# Side-chain replacements in a nanobody against a DUF2442 domain-containing protein

The target is a DUF2442 domain-containing protein: MGKEGDLRVWHIPQVPMKAFYVEVKSIEEAIKILNVLANYDDFEFINKVKPDYSNVQGLERWENGGWIEWEDENYNSILEVIDEAE

The starting nanobody, numbered sequentially along its chain: QVQLQESGGGLVQAGGSLRLSCTTSGFLSRNSLISWFRQAPGEEREFVGEILVSNDITMYADSVKGRFTISRDNAKNTFYLQMNSLKTEDTAVYYCARILRGVYPSLVNSPSTPWGQGTQVTVSS

Modelled complex:
């Protein structure tokens, strides 16, 4: 059972696999972990560890007894926040 | 914000080649994919291939592997789809789009996804 405001990233290296989850303590940490996971998929593909991949990823927060997709105050997803930070 | 325009479509005989262009304007982040899709009449839009802007990793649908190649010219803000050994089943309107890496496939068809207008490719026997 989660605590209100808990954060976790989720990452599916190749749809439709089960999601891999990482608990994080901040948006800054979430961004770092999401980029690392996606970049590592790229690295594995380039080095022929796997024949292909089709990753999807995001960030969830614990709210009212369940995990929901995280959004910032302007309703941007974490992927949009990462995109804007460039 | 990102705008895309396809060009280079036309009529070609089976076995021939054609190069499509996708010219972009606006900012392309490192996590941007430039993805090619195609749609034949009465069919759903089909993924063809894509290139990741940050490192030029390319991926292709099985139906086009070995025949189609994606490349780019950064000086012209242009991405290319080189289509070789064309077949009649390659006949379609071809679209390019900017997609963020990691977005669920069901969200690709969102109204917010920037698509080009499309370019017709017709492969005759």

All structures and outcomes here are computational: a prediction, not an assay, decides how each mutant ranks.

## Leucine in place of Ile57

Consider leucine in place of the binder's Ile57. Relative to the reference (the best design so far, initially the starting nanobody), predicted affinity is lowered. This CDR2 isoleucine rests against target Asp42, Phe45 and Ile46, whereas the mutant cannot be placed reliably. Both residues are hydrophobic and equal in size, so shape probably matters here.

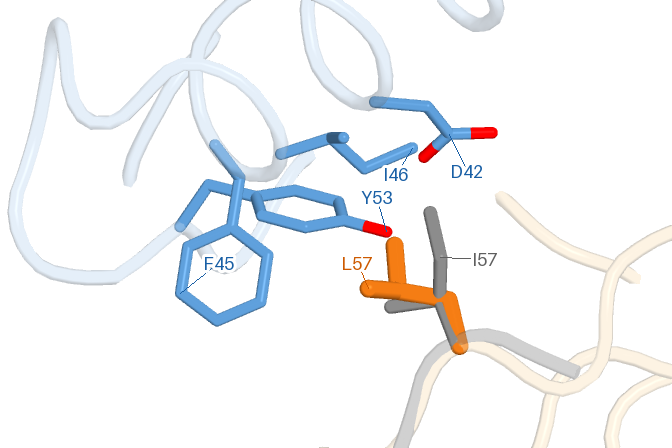
Leucine in place of Ile57, with the old side chain gray, the new one orange, and target Asp42, Phe45, Ile46 and Tyr53 blue. Dashes in these pictures mark polar contacts in a single prediction; only those that persist from model to model count as bonds in the text.

## Tyrosine in place of Gly102

Relative to the reference, tyrosine in place of Gly102 makes the nanobody a poorer predicted binder. This CDR3 glycine forms a backbone-to-backbone hydrogen bond with target Gln57. The mutant's position is uncertain, but such a close approach may leave no room for a ring.

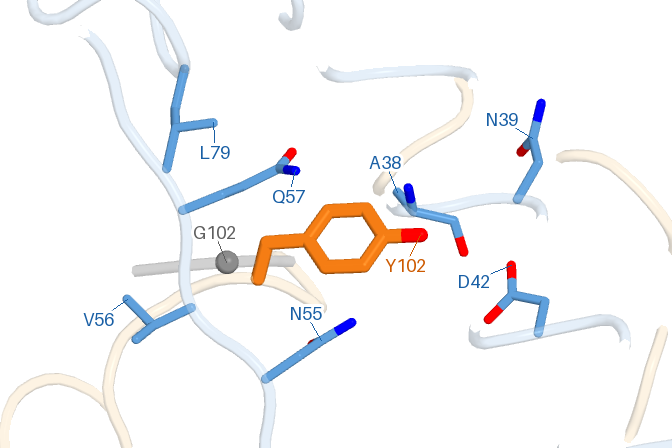
Tyrosine in place of Gly102, with target Ala38, Val56, Gln57 and Leu79.

## Arginine in place of Gly102

Arginine in place of Gly102 seems to diminish modelled affinity. No dependable arrangement emerges to show whether the bond to target Gln57 survives. A flexible side chain apparently fits no better than a rigid one.

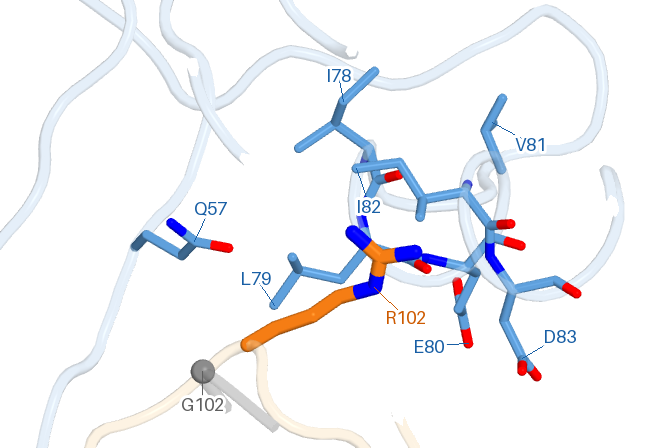
Arginine in place of Gly102, overlaid on the reference pose, with target Gln57, Leu79 and Asp83.

## Serine in place of Gly102

Consider serine in place of Gly102. Predicted affinity is again lowered, and the complex is poorly defined. Since even a small side chain costs something, pairing with target Gln57 may require glycine's compactness or its unusual backbone freedom. The starting design remains the reference.

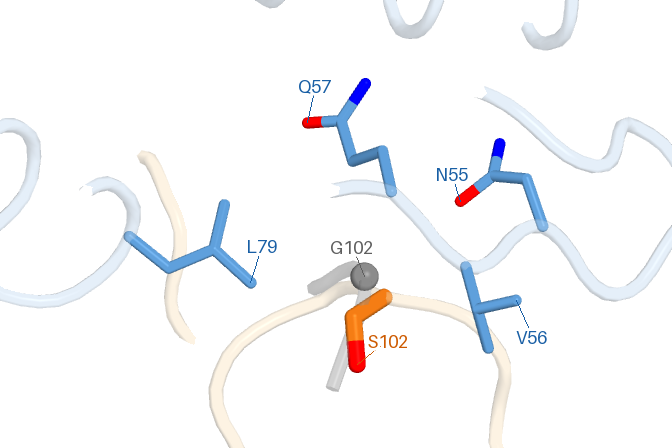
Serine in place of Gly102, overlaid on the reference pose, with target Asn55, Val56, Gln57 and Leu79.

## Arginine in place of Asn31

Relative to the reference, arginine in place of Asn31 makes a better predicted binder. The CDR1 asparagine only grazes target Asn35, Ile82 and Glu86. Arginine hydrogen-bonds to target Asn35 and Gln57 and lies against Ile82, probably because it combines long reach with a tip rich in hydrogen-bond donors.

Meanwhile, binder Arg30 loses its salt bridge to target Glu86, and binder Arg101 its hydrogen bond to target Asn39. The gains apparently outweigh these losses, and this mutant becomes the reference.

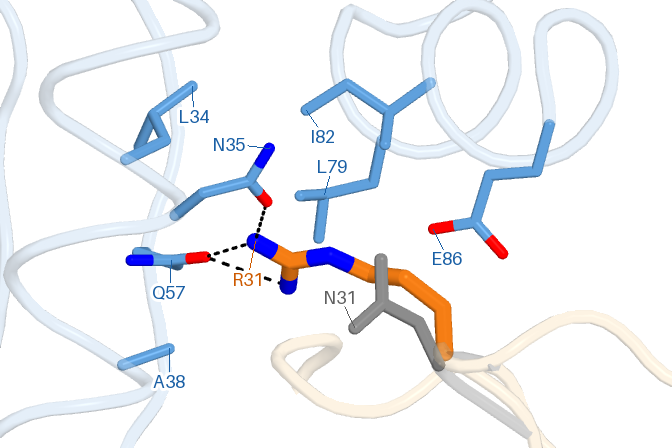
Arginine in place of Asn31, with target Asn35, Gln57, Ile82 and Glu86.

## Arginine in place of both Ile57 and Gly102

Arginine in place of both Ile57 and Gly102 seems to diminish computed affinity sharply. The original residues supply packing around target Phe45 and the backbone bond to target Gln57, while the mutant has no trustworthy fit. Arginine at 102 is already unfavorable alone, but each replacement's share here is unknown.

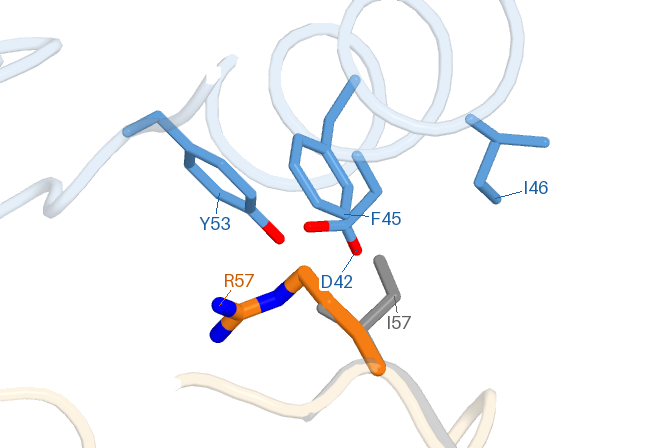
Arginine in place of Ile57, overlaid on the reference pose, with target Asp42, Phe45 and Ile46.

## Glutamate in place of Tyr104

Consider glutamate in place of Tyr104. Predicted affinity is neither appreciably raised nor lowered. The CDR3 tyrosine leans on the target's strand residues Trp10 and Val56. Glutamate keeps only the Val56 contact, while binder Arg101 regains its hydrogen bond to target Asn39. The ring may be dispensable, or the changes may cancel. The reference keeps tyrosine.

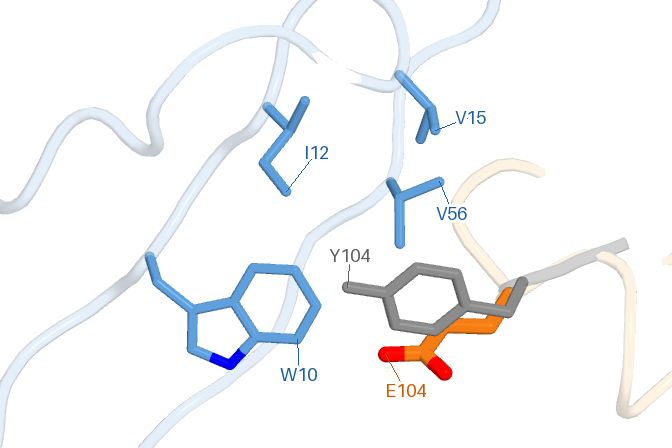
Glutamate in place of Tyr104, with target Trp10, Ile12 and Val56.

## Arginine in place of Leu52, aspartate in place of Tyr104

Relative to the reference, arginine in place of Leu52 with aspartate in place of Tyr104 makes a far poorer predicted binder. Leu52 brushes target Asp42, and Tyr104 meets target Trp10 and Val56. The mutant's contacts are too uncertain to read. Arginine may crowd the interface, or aspartate may fall short of Val56, but neither is tested alone.

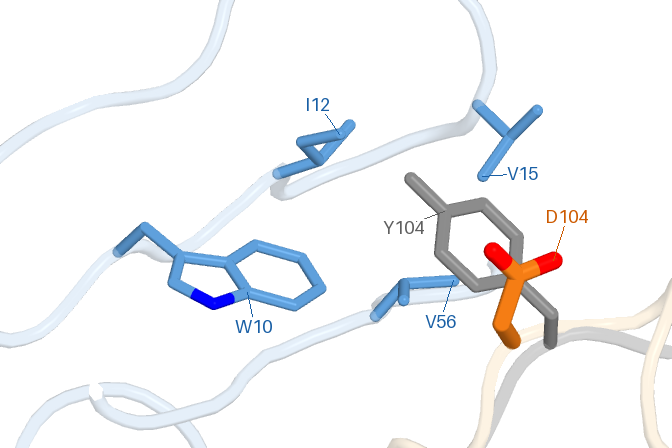
Aspartate in place of Tyr104, with target Trp10, Ile12 and Val56.

## Alanine in place of Gly102, lysine in place of Tyr104

Alanine in place of Gly102 with lysine in place of Tyr104 seems to diminish expected affinity greatly. Without a credible complex, the old contacts with target Gln57, Trp10 and Val56 cannot be followed. The loss fits a need for glycine at 102, although lysine may contribute.

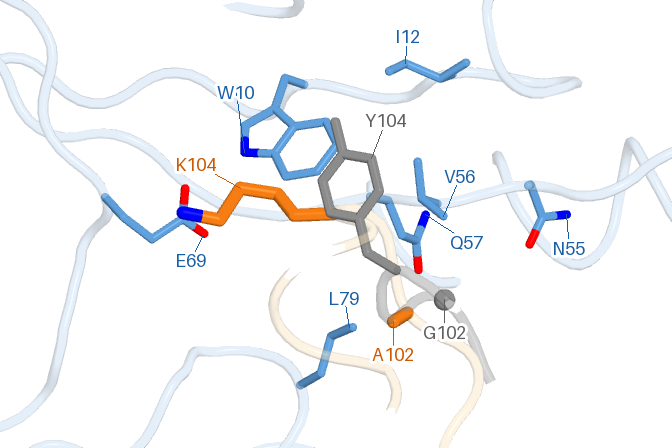
Alanine and lysine in place of Gly102 and Tyr104, overlaid on the reference pose, with target Trp10, Val56 and Gln57.

## Threonine in place of Arg31

Consider threonine in place of Arg31. Predicted affinity falls far below that of the reference, and the nanobody's placement becomes unreliable. Short, branched threonine probably cannot span target Asn35, Gln57 and Ile82 as arginine does.

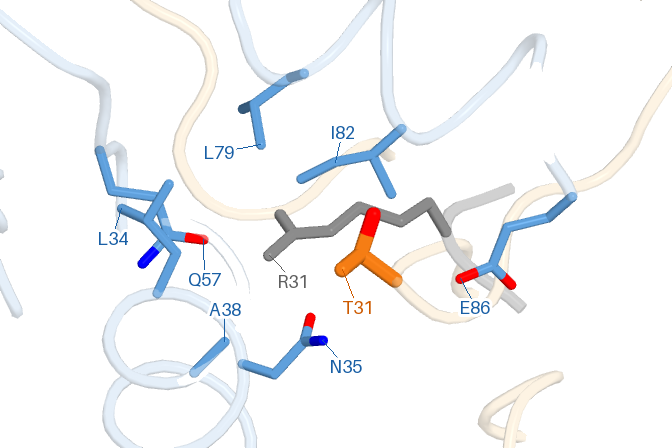
Threonine in place of Arg31, with target Asn35, Gln57 and Ile82.

## Aspartate in place of Arg101

Relative to the reference, aspartate in place of Arg101 makes a much poorer modelled binder. The CDR3 arginine sits against target Ala38 and forms a salt bridge with Asp42 on the same helix. The mutant's geometry is unresolved, but reversing the charge plausibly turns attraction into repulsion.

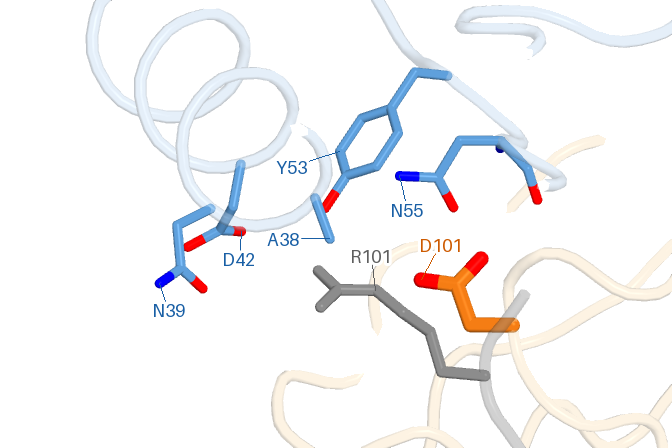
Aspartate in place of Arg101, with target Ala38, Asn39 and Asp42.

## Arginine in place of Phe27

Arginine in place of Phe27 seems to enhance predicted affinity. The CDR1 phenylalanine simply rests on target Glu86, whereas arginine hydrogen-bonds to the backbone of target Asp83 and Glu86. A positively charged donor likely suits this acidic end of the target better than a nonpolar ring. Arg27 joins Arg31 in the reference.

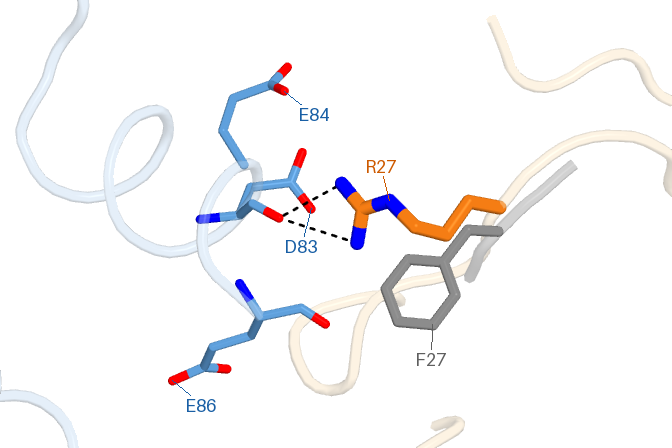
Arginine in place of Phe27, with target Asp83, Glu84 and Glu86.

## Asparagine in place of Arg31

Consider asparagine in place of Arg31, which restores the starting residue. Computed affinity is lowered. Hydrogen bonds to target Asn35 and Gln57 and packing against Ile82 give way to glancing contact with Asn35, Ile82 and Glu86. Reach at 31 appears to matter even with Arg27 present, so Arg31 stays.

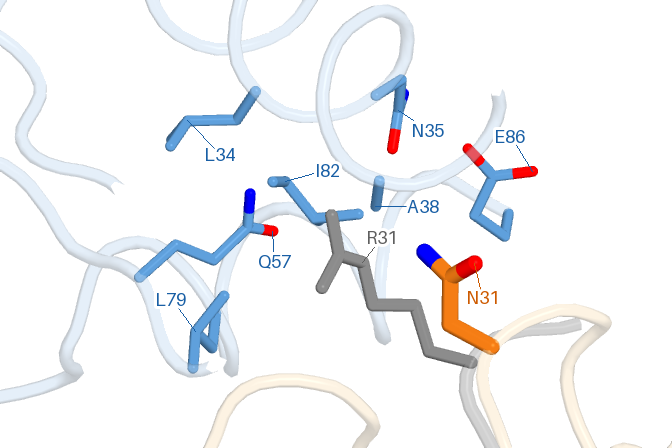
Asparagine in place of Arg31, with target Asn35, Gln57, Ile82 and Glu86.

## Isoleucine in place of Thr58, lysine in place of Leu107

Relative to the reference, isoleucine in place of Thr58 with lysine in place of Leu107 makes a better predicted binder. Thr58 in CDR2 only skims target Phe45, and isoleucine makes no lasting target contact. Nor does either residue at 107, in CDR3. The contacts do not explain the gain, and neither replacement can be credited alone. Both are carried forward.

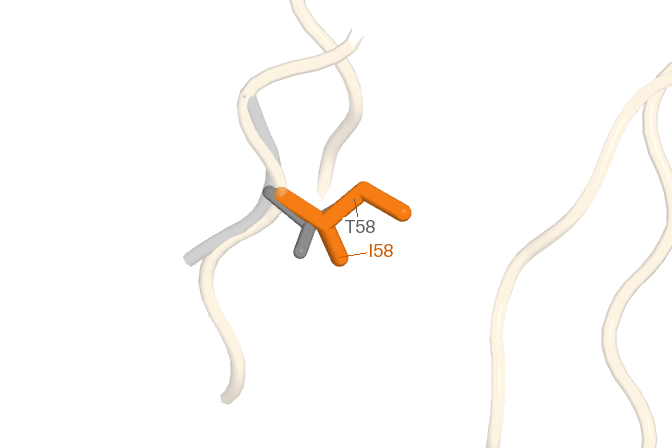
Isoleucine in place of Thr58, with no target residue near enough to draw.

## Arginine in place of Ser29, histidine in place of Asn55

Arginine in place of Ser29 with histidine in place of the binder's Asn55 seems to diminish modelled affinity severely. Ser29 hydrogen-bonds to target Asp83 and nestles against Asp83 and Glu86. Arginine instead bonds to their backbones, still lies against Asp83, and adds a salt bridge to target Glu84. Binder Arg27 loses its bond to the Glu86 backbone, perhaps through competition. At 55, a hydrogen bond to target Asp42 dwindles to a faint touch.

Elsewhere, binder Ile57 gains packing against target Tyr53, and binder Arg101 gains hydrogen bonds to the target's Asn55 and Ala38 backbone. New contacts thus need not mean a better design, and either replacement could be responsible.

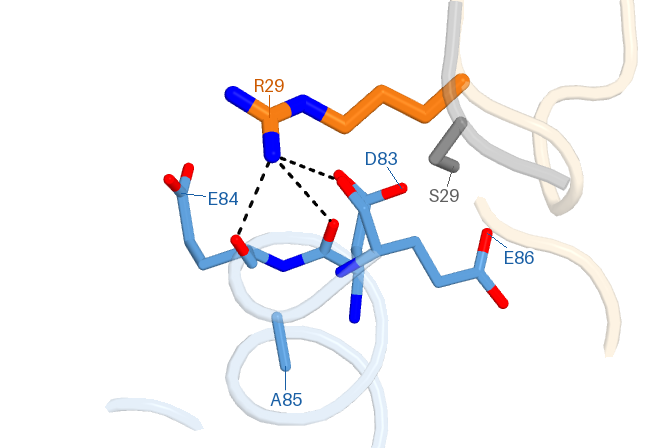
Arginine in place of Ser29, with target Asp83, Glu84, Ala85 and Glu86.

## Aspartate in place of Ile57

Consider aspartate in place of Ile57. Predicted affinity is greatly lowered, and no convincing complex forms. In isoleucine's position, a carboxylate would face the target's hydrophobic Phe45 and Ile46 and its like-charged Asp42. Together with the leucine result, this suggests that both nonpolar character and shape count.

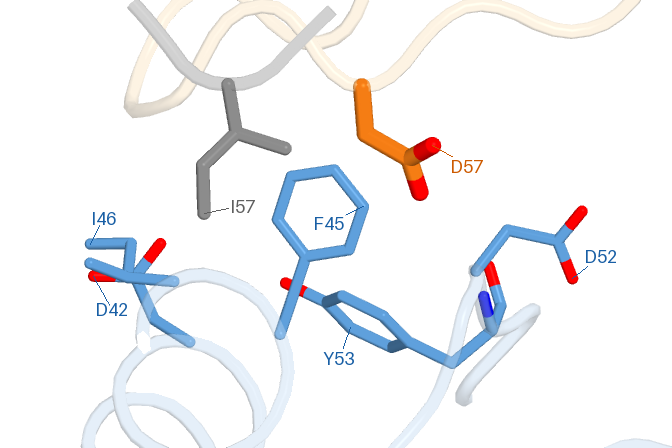
Aspartate in place of Ile57, with target Asp42, Phe45 and Ile46.

## Asparagine in place of Ser29

Relative to the reference, asparagine in place of Ser29 makes a poorer predicted binder. It keeps the hydrogen bond to target Asp83 and the packing against Glu86, adds a bond to the Asp83 backbone, and loses packing against Asp83. This exchange does not clearly explain the drop, though the site may prefer a small residue.

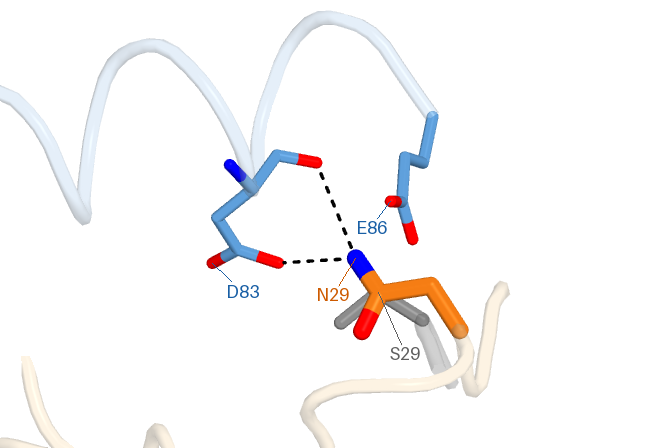
Asparagine in place of Ser29, with target Asp83 and Glu86.

## Tryptophan in place of Arg101

Tryptophan in place of Arg101 seems to diminish computed affinity steeply. In the reference, arginine touches target Ala38, hydrogen-bonds to Asn39 and pairs with the charge of Asp42. Tryptophan spreads across target Ala38, Tyr53, Asn55 and Gln57 and hydrogen-bonds to Tyr53. Broader packing apparently cannot make up for the lost polar interactions.

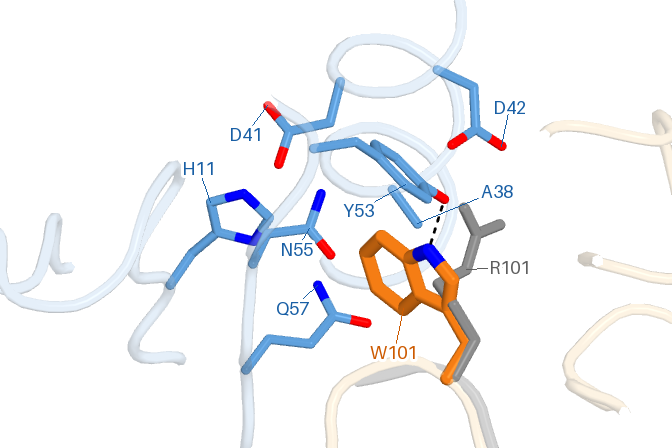
Tryptophan in place of Arg101, with target Ala38, Asp42, Tyr53, Asn55 and Gln57.

## Tyrosine in place of Lys107

Consider tyrosine in place of Lys107. Predicted affinity stays about level with the reference. Neither residue engages the target consistently, and a new hydrogen bond from binder Arg101 to the backbone of target Ala38 brings no evident benefit. Lysine is retained.

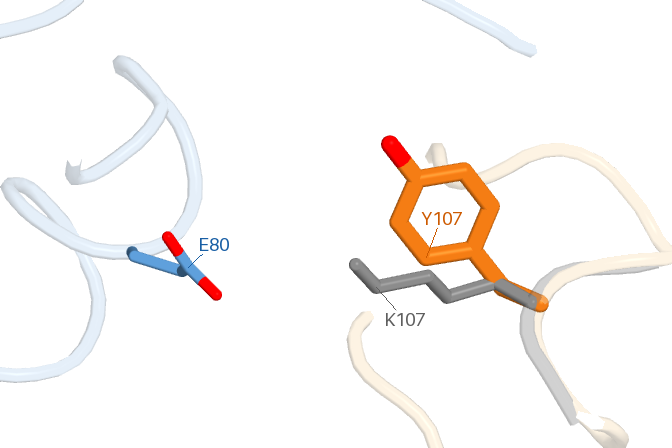
Tyrosine in place of Lys107, with target Glu80.

## The resulting design

The best design has arginine in place of both Phe27 and Asn31, isoleucine in place of Thr58 and lysine in place of Leu107. It ranks far above the start, with an interface predicted at moderate confidence.

Its sequence: QVQLQESGGGLVQAGGSLRLSCTTSGRLSRRSLISWFRQAPGEEREFVGEILVSNDIIMYADSVKGRFTISRDNAKNTFYLQMNSLKTEDTAVYYCARILRGVYPSKVNSPSTPWGQGTQVTVSS

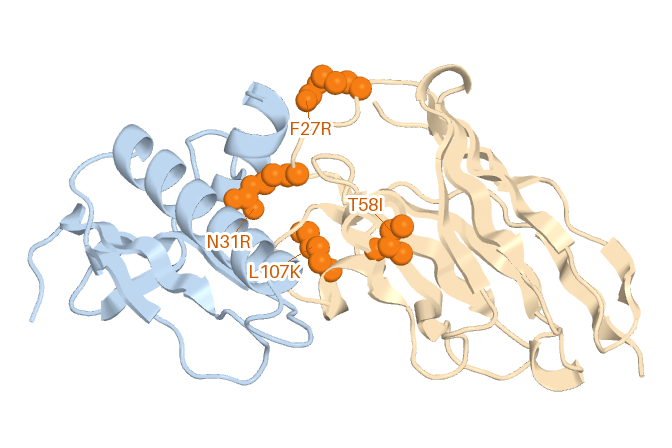
The whole final complex, with the target pale blue, the binder pale orange and side chains that differ from the start as orange spheres.

## What this target wants from a binder

The predictions favor long, positively charged hydrogen-bond donors at particular sites. Binder Arg27 meets the backbone of target Asp83 and Glu86, Arg31 reaches target Asn35 and Gln57, and Arg101 pairs with target Asp42. They also favor a close fit elsewhere: small, polar Ser29 beside target Asp83, branched, hydrophobic Ile57 on target Phe45 and Ile46, and Gly102 against the backbone of target Gln57.

Other binder contacts persist without being tested individually: Asn55 with target Asp42, Met59 with target Phe45 and Tyr53, Arg98 with target Asp83, and Leu100 with target Glu80 and Asp83. Binder position 104 accepts tyrosine or glutamate, and 107 lysine or tyrosine. The gain from Ile58 and Lys107 is known only for the pair.

The predictions argue against any side chain at 102, larger residues at 29, short ones at 31, leucine or aspartate at 57, and loss of the positive charge at 101. They do not reward arginine everywhere, even on this acidic target: it appears to help only where it has room and an available partner.